# Designing a minibinder against a thioredoxin family protein

The target is a thioredoxin family protein from Sulfobacillus harzensis.

Target sequence: MPENFLAMPDVVLDFWAPWCRPCRALAPIVERWEQDGLVPVIRINVDQNPEAAGQFGVQGLPTLIHLRQGQEVGRATGQRPEPELKRALNLS

Starting binder sequence: GDFGFVRVLDALASLIRQGIEELREEKSPEDRREIRRSILRLLRAAFRFARVYEQRLEDDDGDDDDERREIAARFRRLFEELYREVVRAADR

In silico complex, binder last:
Amino acid sequence: MPENFLAMPDVVLDFWAPWCRPCRALAPIVERWEQDGLVPVIRINVDQNPEAAGQFGVQGLPTLIHLRQGQEVGRATGQRPEPELKRALNLS
Amino acid sequence: GDFGFVRVLDALASLIRQGIEELREEKSPEDRREIRRSILRLLRAAFRFARVYEQRLEDDDGDDDDERREIAARFRRLFEELYREVVRAADR
């Protein structure tokens, strides 16, 4: 599922894998953000997109990366409470 | 640039290590097979990126070619070691 991230004014990339148990805990939080319209989310399965994970320097899962106008403005790696995720991602 | 390839190779190594840890902890045979497949997919990408890095070195005639070749060789050896670790972990 390749998408043109540079064309999106605001997006969170959600890097995950089926084998990643902490990714499962994060999924409901990220899904709620999308359902509530807080921020668009693109889910990137690293099994199927290892090049994307590498190019963004994803060194652990889950990793969330907030892009604005194609520029990284925040990232969070690992399972964290939602307020900490929002701070690391620079979500207002 | 060289930072781009090294960053990708480092990220893939880190993700493969995380996958191996998940494989060691997983008890479901079906889930273990899925984790193993995922790790092997990441390893194939890692070897492919290391080969691309080597090919770029062959196209550049510079004074630091020996250092770049040594970096590429270290990554290949690292991924070979990780492959053997996957085989050992899956052999249960």

Every structure and every change in binding described here is a computational prediction, unconfirmed by measurement.

## 1. V8T, L15F and S38H

How does the variant with V8T, L15F and S38H bind compared with the starting design? It is predicted to bind more tightly, and it becomes the current lead.

In the binder's first helix, Leu15 rests against the target's Val58, Gly60 and Leu61. Phe15 keeps these neighbours and also reaches target Trp19, Val46, Ala53 and Gln59, so its broad ring plausibly fills this largely nonpolar patch better. Nearby, Thr8 meets target Pro50 and Glu51, whereas Val8 meets Gly54 and Gln55. In the second helix, Ser38's hydrogen bonds to target Trp19 and Asp47 give way to a histidine lying against target Pro18 and Trp19.

Binder Ala11 also gains contact with target Ala53. Binder Arg7 moves its hydrogen bond from the backbone of target Phe56 to that of Gly54, leaving the like charge of target Arg75. With so much shifting together, no single mutation can take the credit.

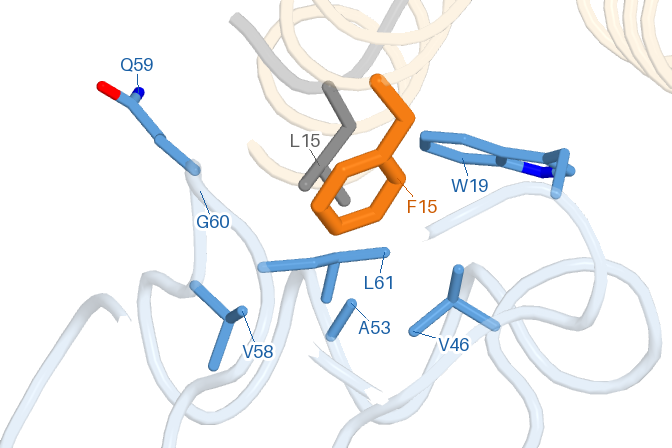
L15F, with the old side chain in gray, the new one in orange, and target residues including Trp19, Val46, Val58 and Leu61 in blue. Only one of the repeated predictions is pictured each time, with dashes for its possible hydrogen bonds; the discussion ignores those that don't recur across predictions.

## 2. F49H

If F49H is made, does binding suffer? No, predicted binding improves, and the mutation is carried forward.

Phe49, in the binder's second helix, lies against target Pro50 and Glu51. His49 instead forms a hydrogen bond to that glutamate. A polar ring probably suits a carboxylate neighbour better than a plain hydrocarbon ring does. The gain comes even though binder Glu22 loses contact with target Arg21.

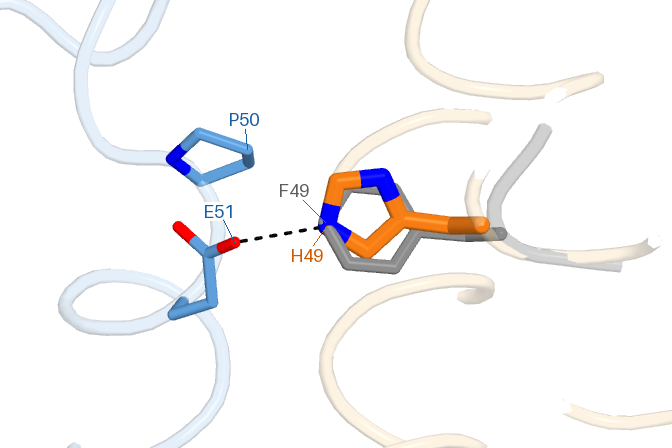
F49H beside target Pro50 and Glu51.

## 3. T8R, A11L and F15W

Do T8R, A11L and F15W damage binding? They do; predicted binding falls sharply, and the current lead stays.

Along the binder's first helix, Thr8 contacts target Pro50 and Glu51, Ala11 contacts target Ala53, and Phe15 occupies the adjoining patch. All three side chains grow, which may overcrowd a close-fitting face. The variant cannot be placed reliably on the target, so its new contacts are unknown.

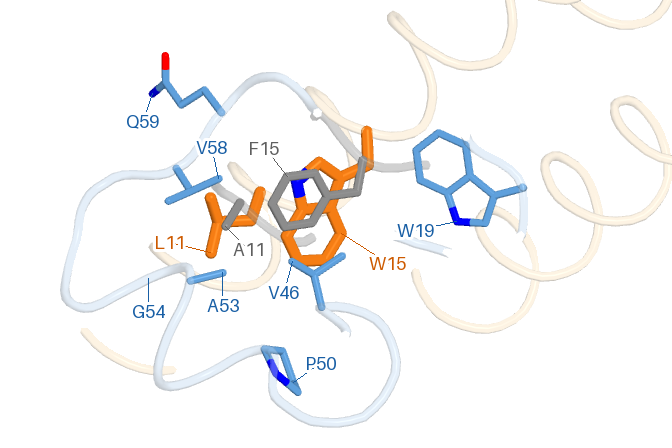
F15W and A11L, with target residues including Trp19, Val46, Ala53 and Val58.

## 4. D10Q

What does D10Q do to the binder's affinity? Nothing meaningful; computed affinity holds steady, and Asp10 is retained.

This first-helix position only grazes target Gln59, whether it holds aspartate or glutamine, so its negative charge seems to matter little. Elsewhere, binder Leu42 gains contact with target Trp19, while binder Arg7 loses a hydrogen bond to the backbone of target Gln55.

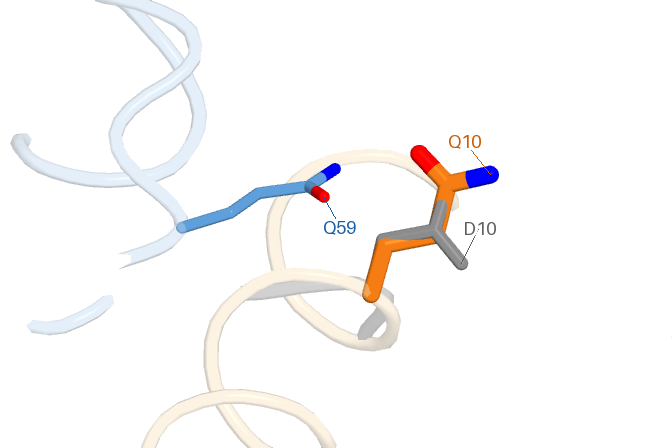
D10Q beside target Gln59.

## 5. Q18F, G19F and E22I

Would Q18F, G19F and E22I make the binder better? Probably not; it looks far worse in the prediction, and the mutations are dropped.

In the binder's first helix, Gln18 lies against target Trp19 and Leu61 and hydrogen-bonds to the Leu61 backbone. Binder Glu22 also touches that tryptophan, while Gly19 just brushes it. The variant has no dependable bound arrangement to inspect. Phenylalanine cannot supply Gln18's side-chain hydrogen bond, however, and two added rings may crowd the site.

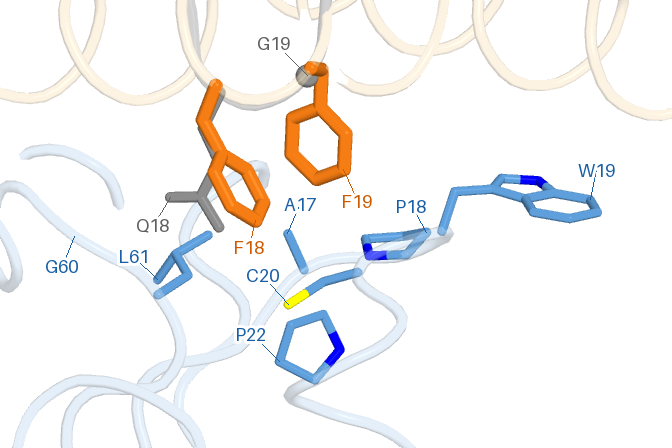
Q18F and G19F, with target residues including Pro18, Trp19, Cys20 and Leu61.

## 6. R7N, F15Y and L42G

Is binding up, down or flat after R7N, F15Y and L42G? Down, by a large predicted margin, so the current lead stands.

How this variant sits on the target is uncertain, and each mutation offers a possible cause. Asparagine may be too short to keep binder Arg7's hydrogen bonds to the backbone of target Gly54 and Gln55. Tyrosine brings a hydroxyl into binder Phe15's mostly nonpolar surroundings. Binder Leu42 has only marginal contact with target Trp19, Val46 and Asp47, but a flexible glycine there could weaken the second helix.

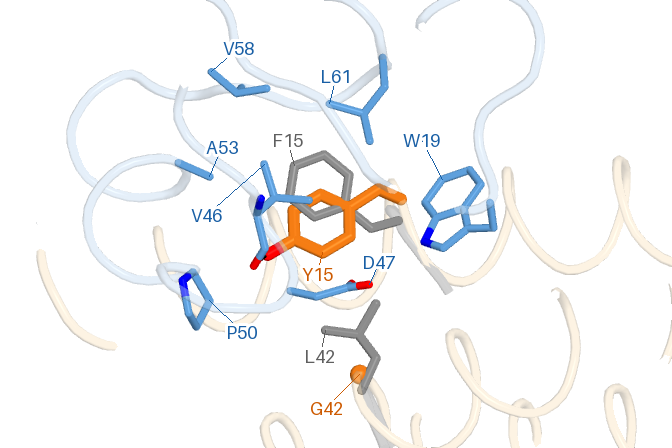
F15Y and L42G, with target residues including Trp19, Val46, Asp47 and Leu61.

## 7. S14G, E22Q and I35L

How does the variant with S14G, E22Q and I35L compare with the current lead? It is modelled as binding more tightly, and all three mutations are kept.

In the binder's first helix, Glu22 simply leans on target Trp19. Gln22 lies against target Arg21 and hydrogen-bonds to the backbone of Trp19 and Arg21. An amide can donate hydrogen bonds where a carboxylate cannot, which may explain the gain, though this step does not isolate it.

Binder Gly14 gives up most of serine's contact with target Gln59. In the second helix, Leu35 keeps isoleucine's contact with target Trp19, and binder Leu42 now settles against that ring too.

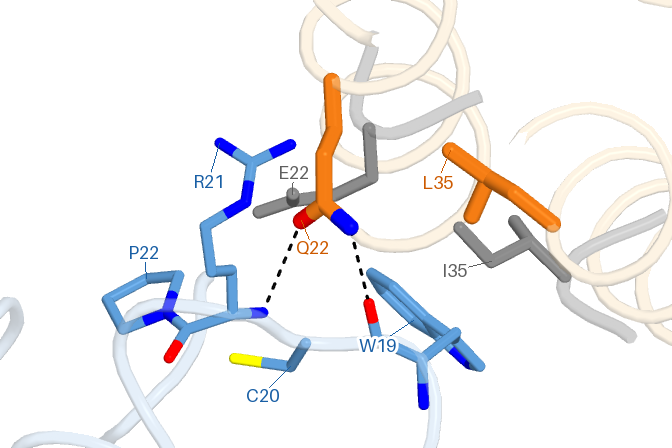
E22Q and I35L beside target Trp19, Cys20, Arg21 and Pro22.

## 8. D10Q, G19L and V87E

If D10Q, G19L and V87E are made, does binding suffer? Yes, it is predicted to weaken, and none is adopted.

Binder position 10 still only skims target Gln59. Binder Leu19 presses against target Trp19, which glycine scarcely reaches, but binder Gln18 loses its contact with that ring and Gln22 loses its hydrogen bonds to the target backbone. The new contact may therefore displace more useful ones. Position 87, in the binder's third helix, has no lasting target contact in either form, though a charge there could disturb the fold.

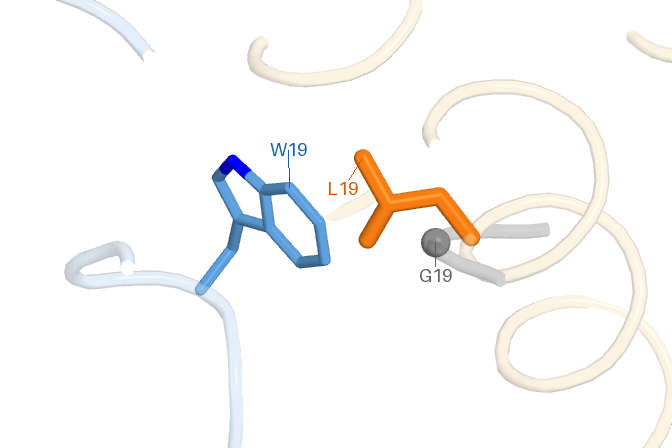
G19L on the binder, beside target Trp19.

## 9. T8P, D10E and F15H

Is binding harmed by T8P, D10E and F15H? It is; modelled binding suffers greatly, and the current lead is unchanged.

Binder His15 gains a hydrogen bond to the backbone of target Val58 but lacks phenylalanine's close fit against Ala53, Val58 and Gly60. A polar ring may suit this patch poorly. Binder Pro8 keeps threonine's contacts with target Pro50 and Glu51, although proline tends to distort a helix. Binder Glu10 stays at the fringe of target Gln59, and binder His49 loses its hydrogen bond to target Glu51.

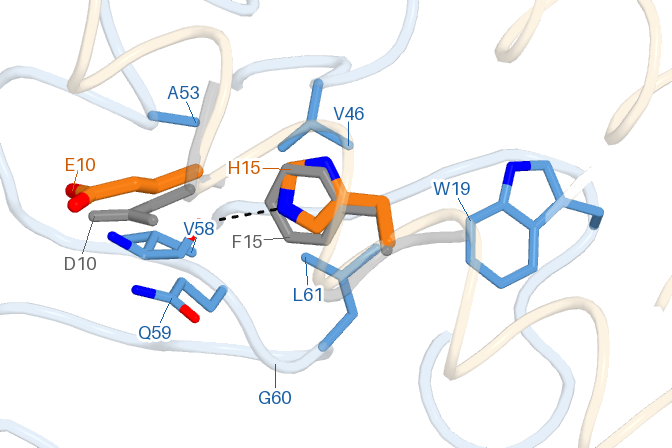
F15H and D10E, with target residues including Trp19, Val58, Gln59 and Leu61.

## 10. F15L, E25Q and L35V

What do F15L, E25Q and L35V do to affinity? They lower the predicted affinity and are set aside.

Returning binder position 15 to leucine keeps target Val46, Gln59, Gly60 and Leu61 within reach but gives up Trp19, Ala53 and Val58. This supports the idea that phenylalanine fills the patch better. Other changes may contribute: binder position 25 loses its faint contact with target Arg21, binder Thr8 leaves target Glu51, and binder Gln22 loses its hydrogen bonds to the target backbone. Binder Val35 still touches target Trp19, and binder His38 gains a hydrogen bond to target Asp47.

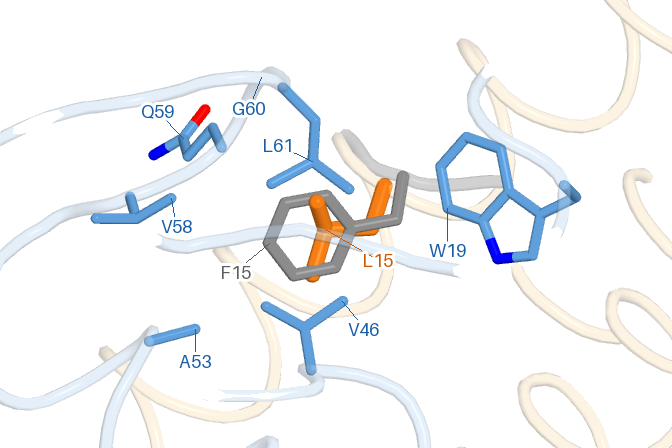
F15L, with target residues including Trp19, Val46, Ala53 and Val58.

## 11. Q18N, E26A and L35H

Would Q18N, E26A and L35H improve the binder? Probably not; the computed result is far worse, so the current lead remains.

No trustworthy complex emerges, leaving only the old contacts as clues. Asparagine may fall short of the target Leu61 backbone that binder Gln18 reaches. Alanine cannot form the salt bridge that Glu26, in a binder loop, makes with target Arg21. Histidine at binder position 35 puts a more polar group where leucine meets target Trp19.

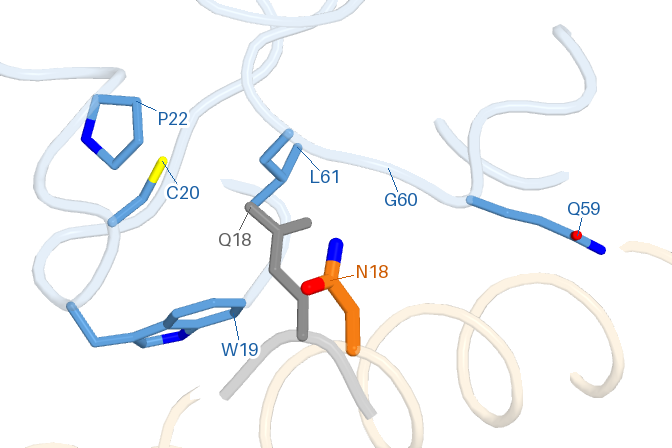
Q18N, with target residues including Trp19, Gly60 and Leu61.

## 12. F15R, E25Q and H38S

Up, down or flat: where does binding go after F15R, E25Q and H38S? Far down, according to the prediction, and the mutations are discarded.

This variant's placement is also too uncertain to read. Arginine at binder position 15 would bring a charge among target Val46, Ala53 and Val58, which is probably costly. Serine at binder position 38 removes the ring lying against target Pro18 and Trp19, while binder Glu25 has only a glancing contact with target Arg21 to lose.

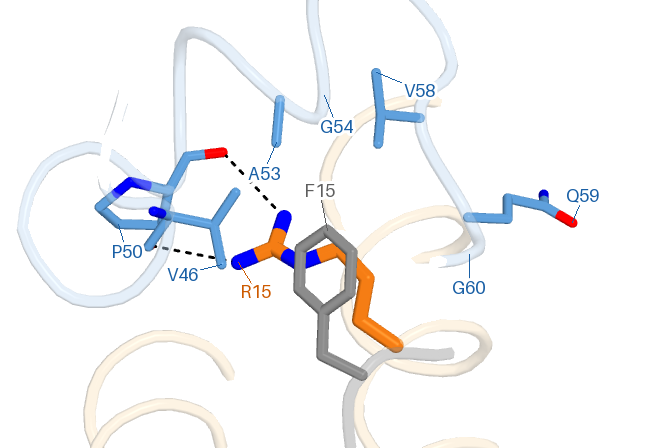
F15R, with target residues including Val46, Pro50, Ala53 and Val58.

## 13. D10R, F15R and L42N

How does the variant with D10R, F15R and L42N bind relative to the current lead? It is predicted to bind far more weakly and is not kept.

Binder Arg15 still touches target Trp19 and Val46, and it adds a salt bridge to Asp47 and hydrogen bonds to the backbone of Val46 and Gln59. It gives up phenylalanine's packing against target Ala53 and the stretch from Val58 to Leu61. Binder Asn42 trades leucine's packing against target Trp19 and Asp47 for a hydrogen bond to Asp47, while binder Arg10 hardly engages target Gln59.

The hydrogen bonds from binder Gln22 to the target Arg21 backbone and from binder His49 to target Glu51 also disappear. Polar groups must shed water to pair up, so the new bonds may not repay these losses.

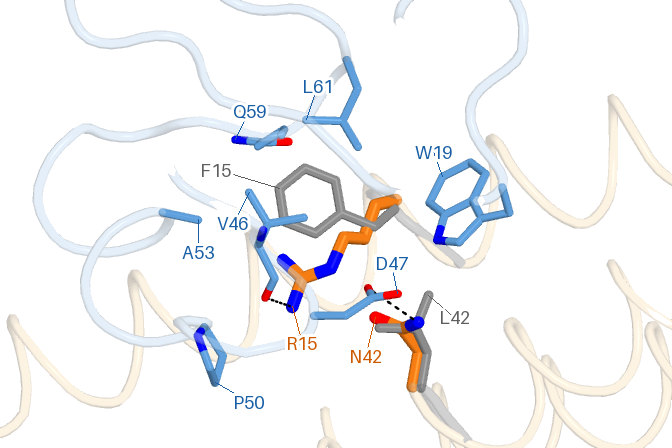
F15R and L42N, with target residues including Trp19, Val46, Asp47 and Gln59.

## 14. D10Q

If D10Q alone is made in the current lead, does binding suffer? No, it is expected to hold steady, and Asp10 stays.

Either side chain only brushes target Gln59. This agrees with step 4 and suggests that the loss in step 8 comes from G19L, V87E or both.

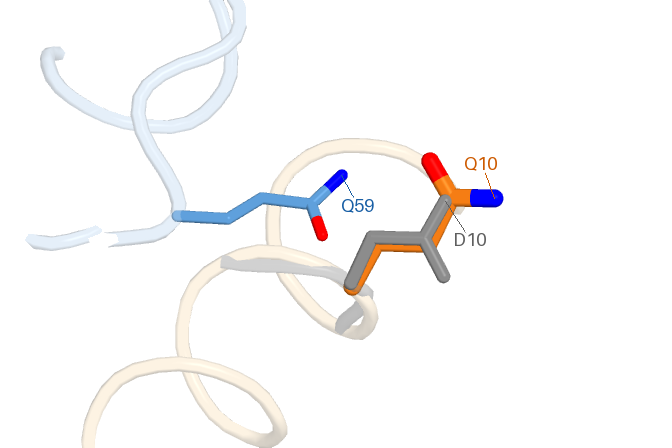
D10Q next to target Gln59.

## 15. R7Q, Q22M and L35M

Do R7Q, Q22M and L35M damage binding? They do; predicted binding weakens, and the current lead is retained.

Binder Gln7 keeps arginine's hydrogen bond to the backbone of target Gly54 but not the one to Gln55. Binder Met22 touches target Trp19, Cys20 and Pro22 but lacks glutamine's hydrogen bonds to the target backbone. Binder Met35 keeps target Trp19 as a neighbour and adds Arg21. The added packing apparently fails to make up for the lost hydrogen bonds.

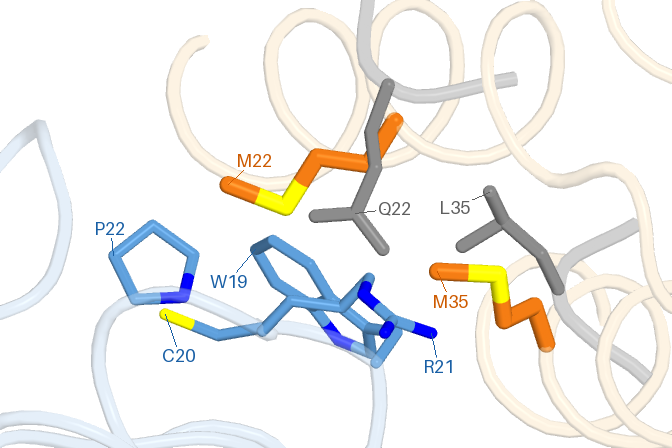
Q22M and L35M beside target Trp19, Cys20, Arg21 and Pro22.

## 16. T8W, D10H and E26W

What do T8W, D10H and E26W do to affinity? They lower the computed affinity steeply, and none is carried forward.

The variant's position on the target is unresolved. Tryptophan may be too bulky where binder Thr8 meets target Pro50 and Glu51, and it cannot replace binder Glu26's salt bridge to target Arg21. D10H seems a less likely cause, since binder Asp10 has so little contact with the target.

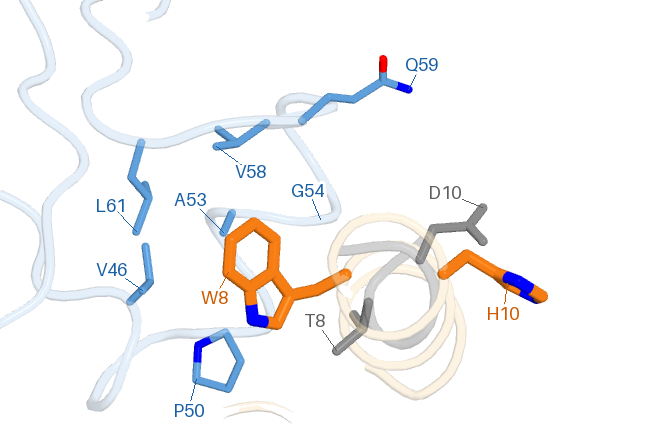
T8W and D10H, with target residues including Pro50, Ala53, Gly54 and Gln59.

## The final design and what the target favors

The best design is the lead from step 7, which is predicted to bind far better than the start. It carries V8T, S14G, L15F, E22Q, I35L, S38H and F49H.

Final sequence: GDFGFVRTLDALAGFIRQGIEQLREEKSPEDRRELRRHILRLLRAAFRHARVYEQRLEDDDGDDDDERREIAARFRRLFEELYREVVRAADR

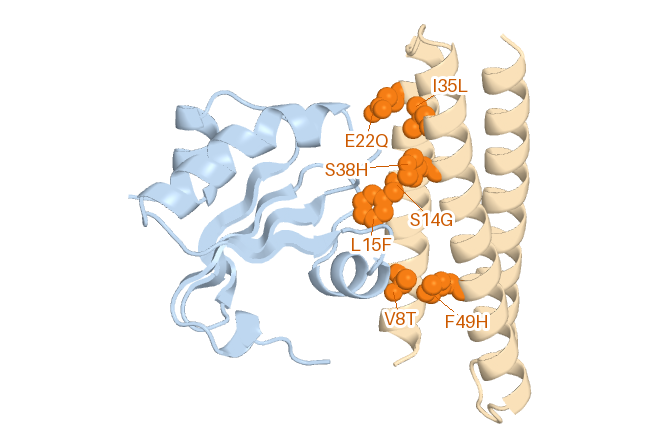
The whole final complex, with the target in pale blue, the binder in pale orange, and side chains that differ from the start as orange spheres.

The predictions favor phenylalanine at binder position 15, spanning target Trp19, Val46, Ala53 and the loop from Val58 to Leu61. Designs with leucine, tryptophan, tyrosine, histidine or arginine there all fare worse, though always alongside other mutations. Beside this anchor, the binder's compact Thr8 and Ala11, along with Leu12, fit against the target helix bearing Pro50 and Ala53. Binder Leu35, His38 and Leu42 gather around target Trp19.

Around that core, the predictions favor polar side chains with the reach to meet specific partners. Binder Arg7, Gln18 and Gln22 hydrogen-bond to the target backbone, Glu26 pairs with target Arg21, and His49 hydrogen-bonds to target Glu51. Only His49's benefit is shown by a lone mutation. Binder position 10 accepts aspartate or glutamine about equally.

The predictions disfavor designs that add bulk at binder positions 8, 11 or 19, put proline at 8 or glycine at 42, bring polarity or charge to 15, or trade the hydrogen-bonding glutamines at 18 and 22 for nonpolar side chains.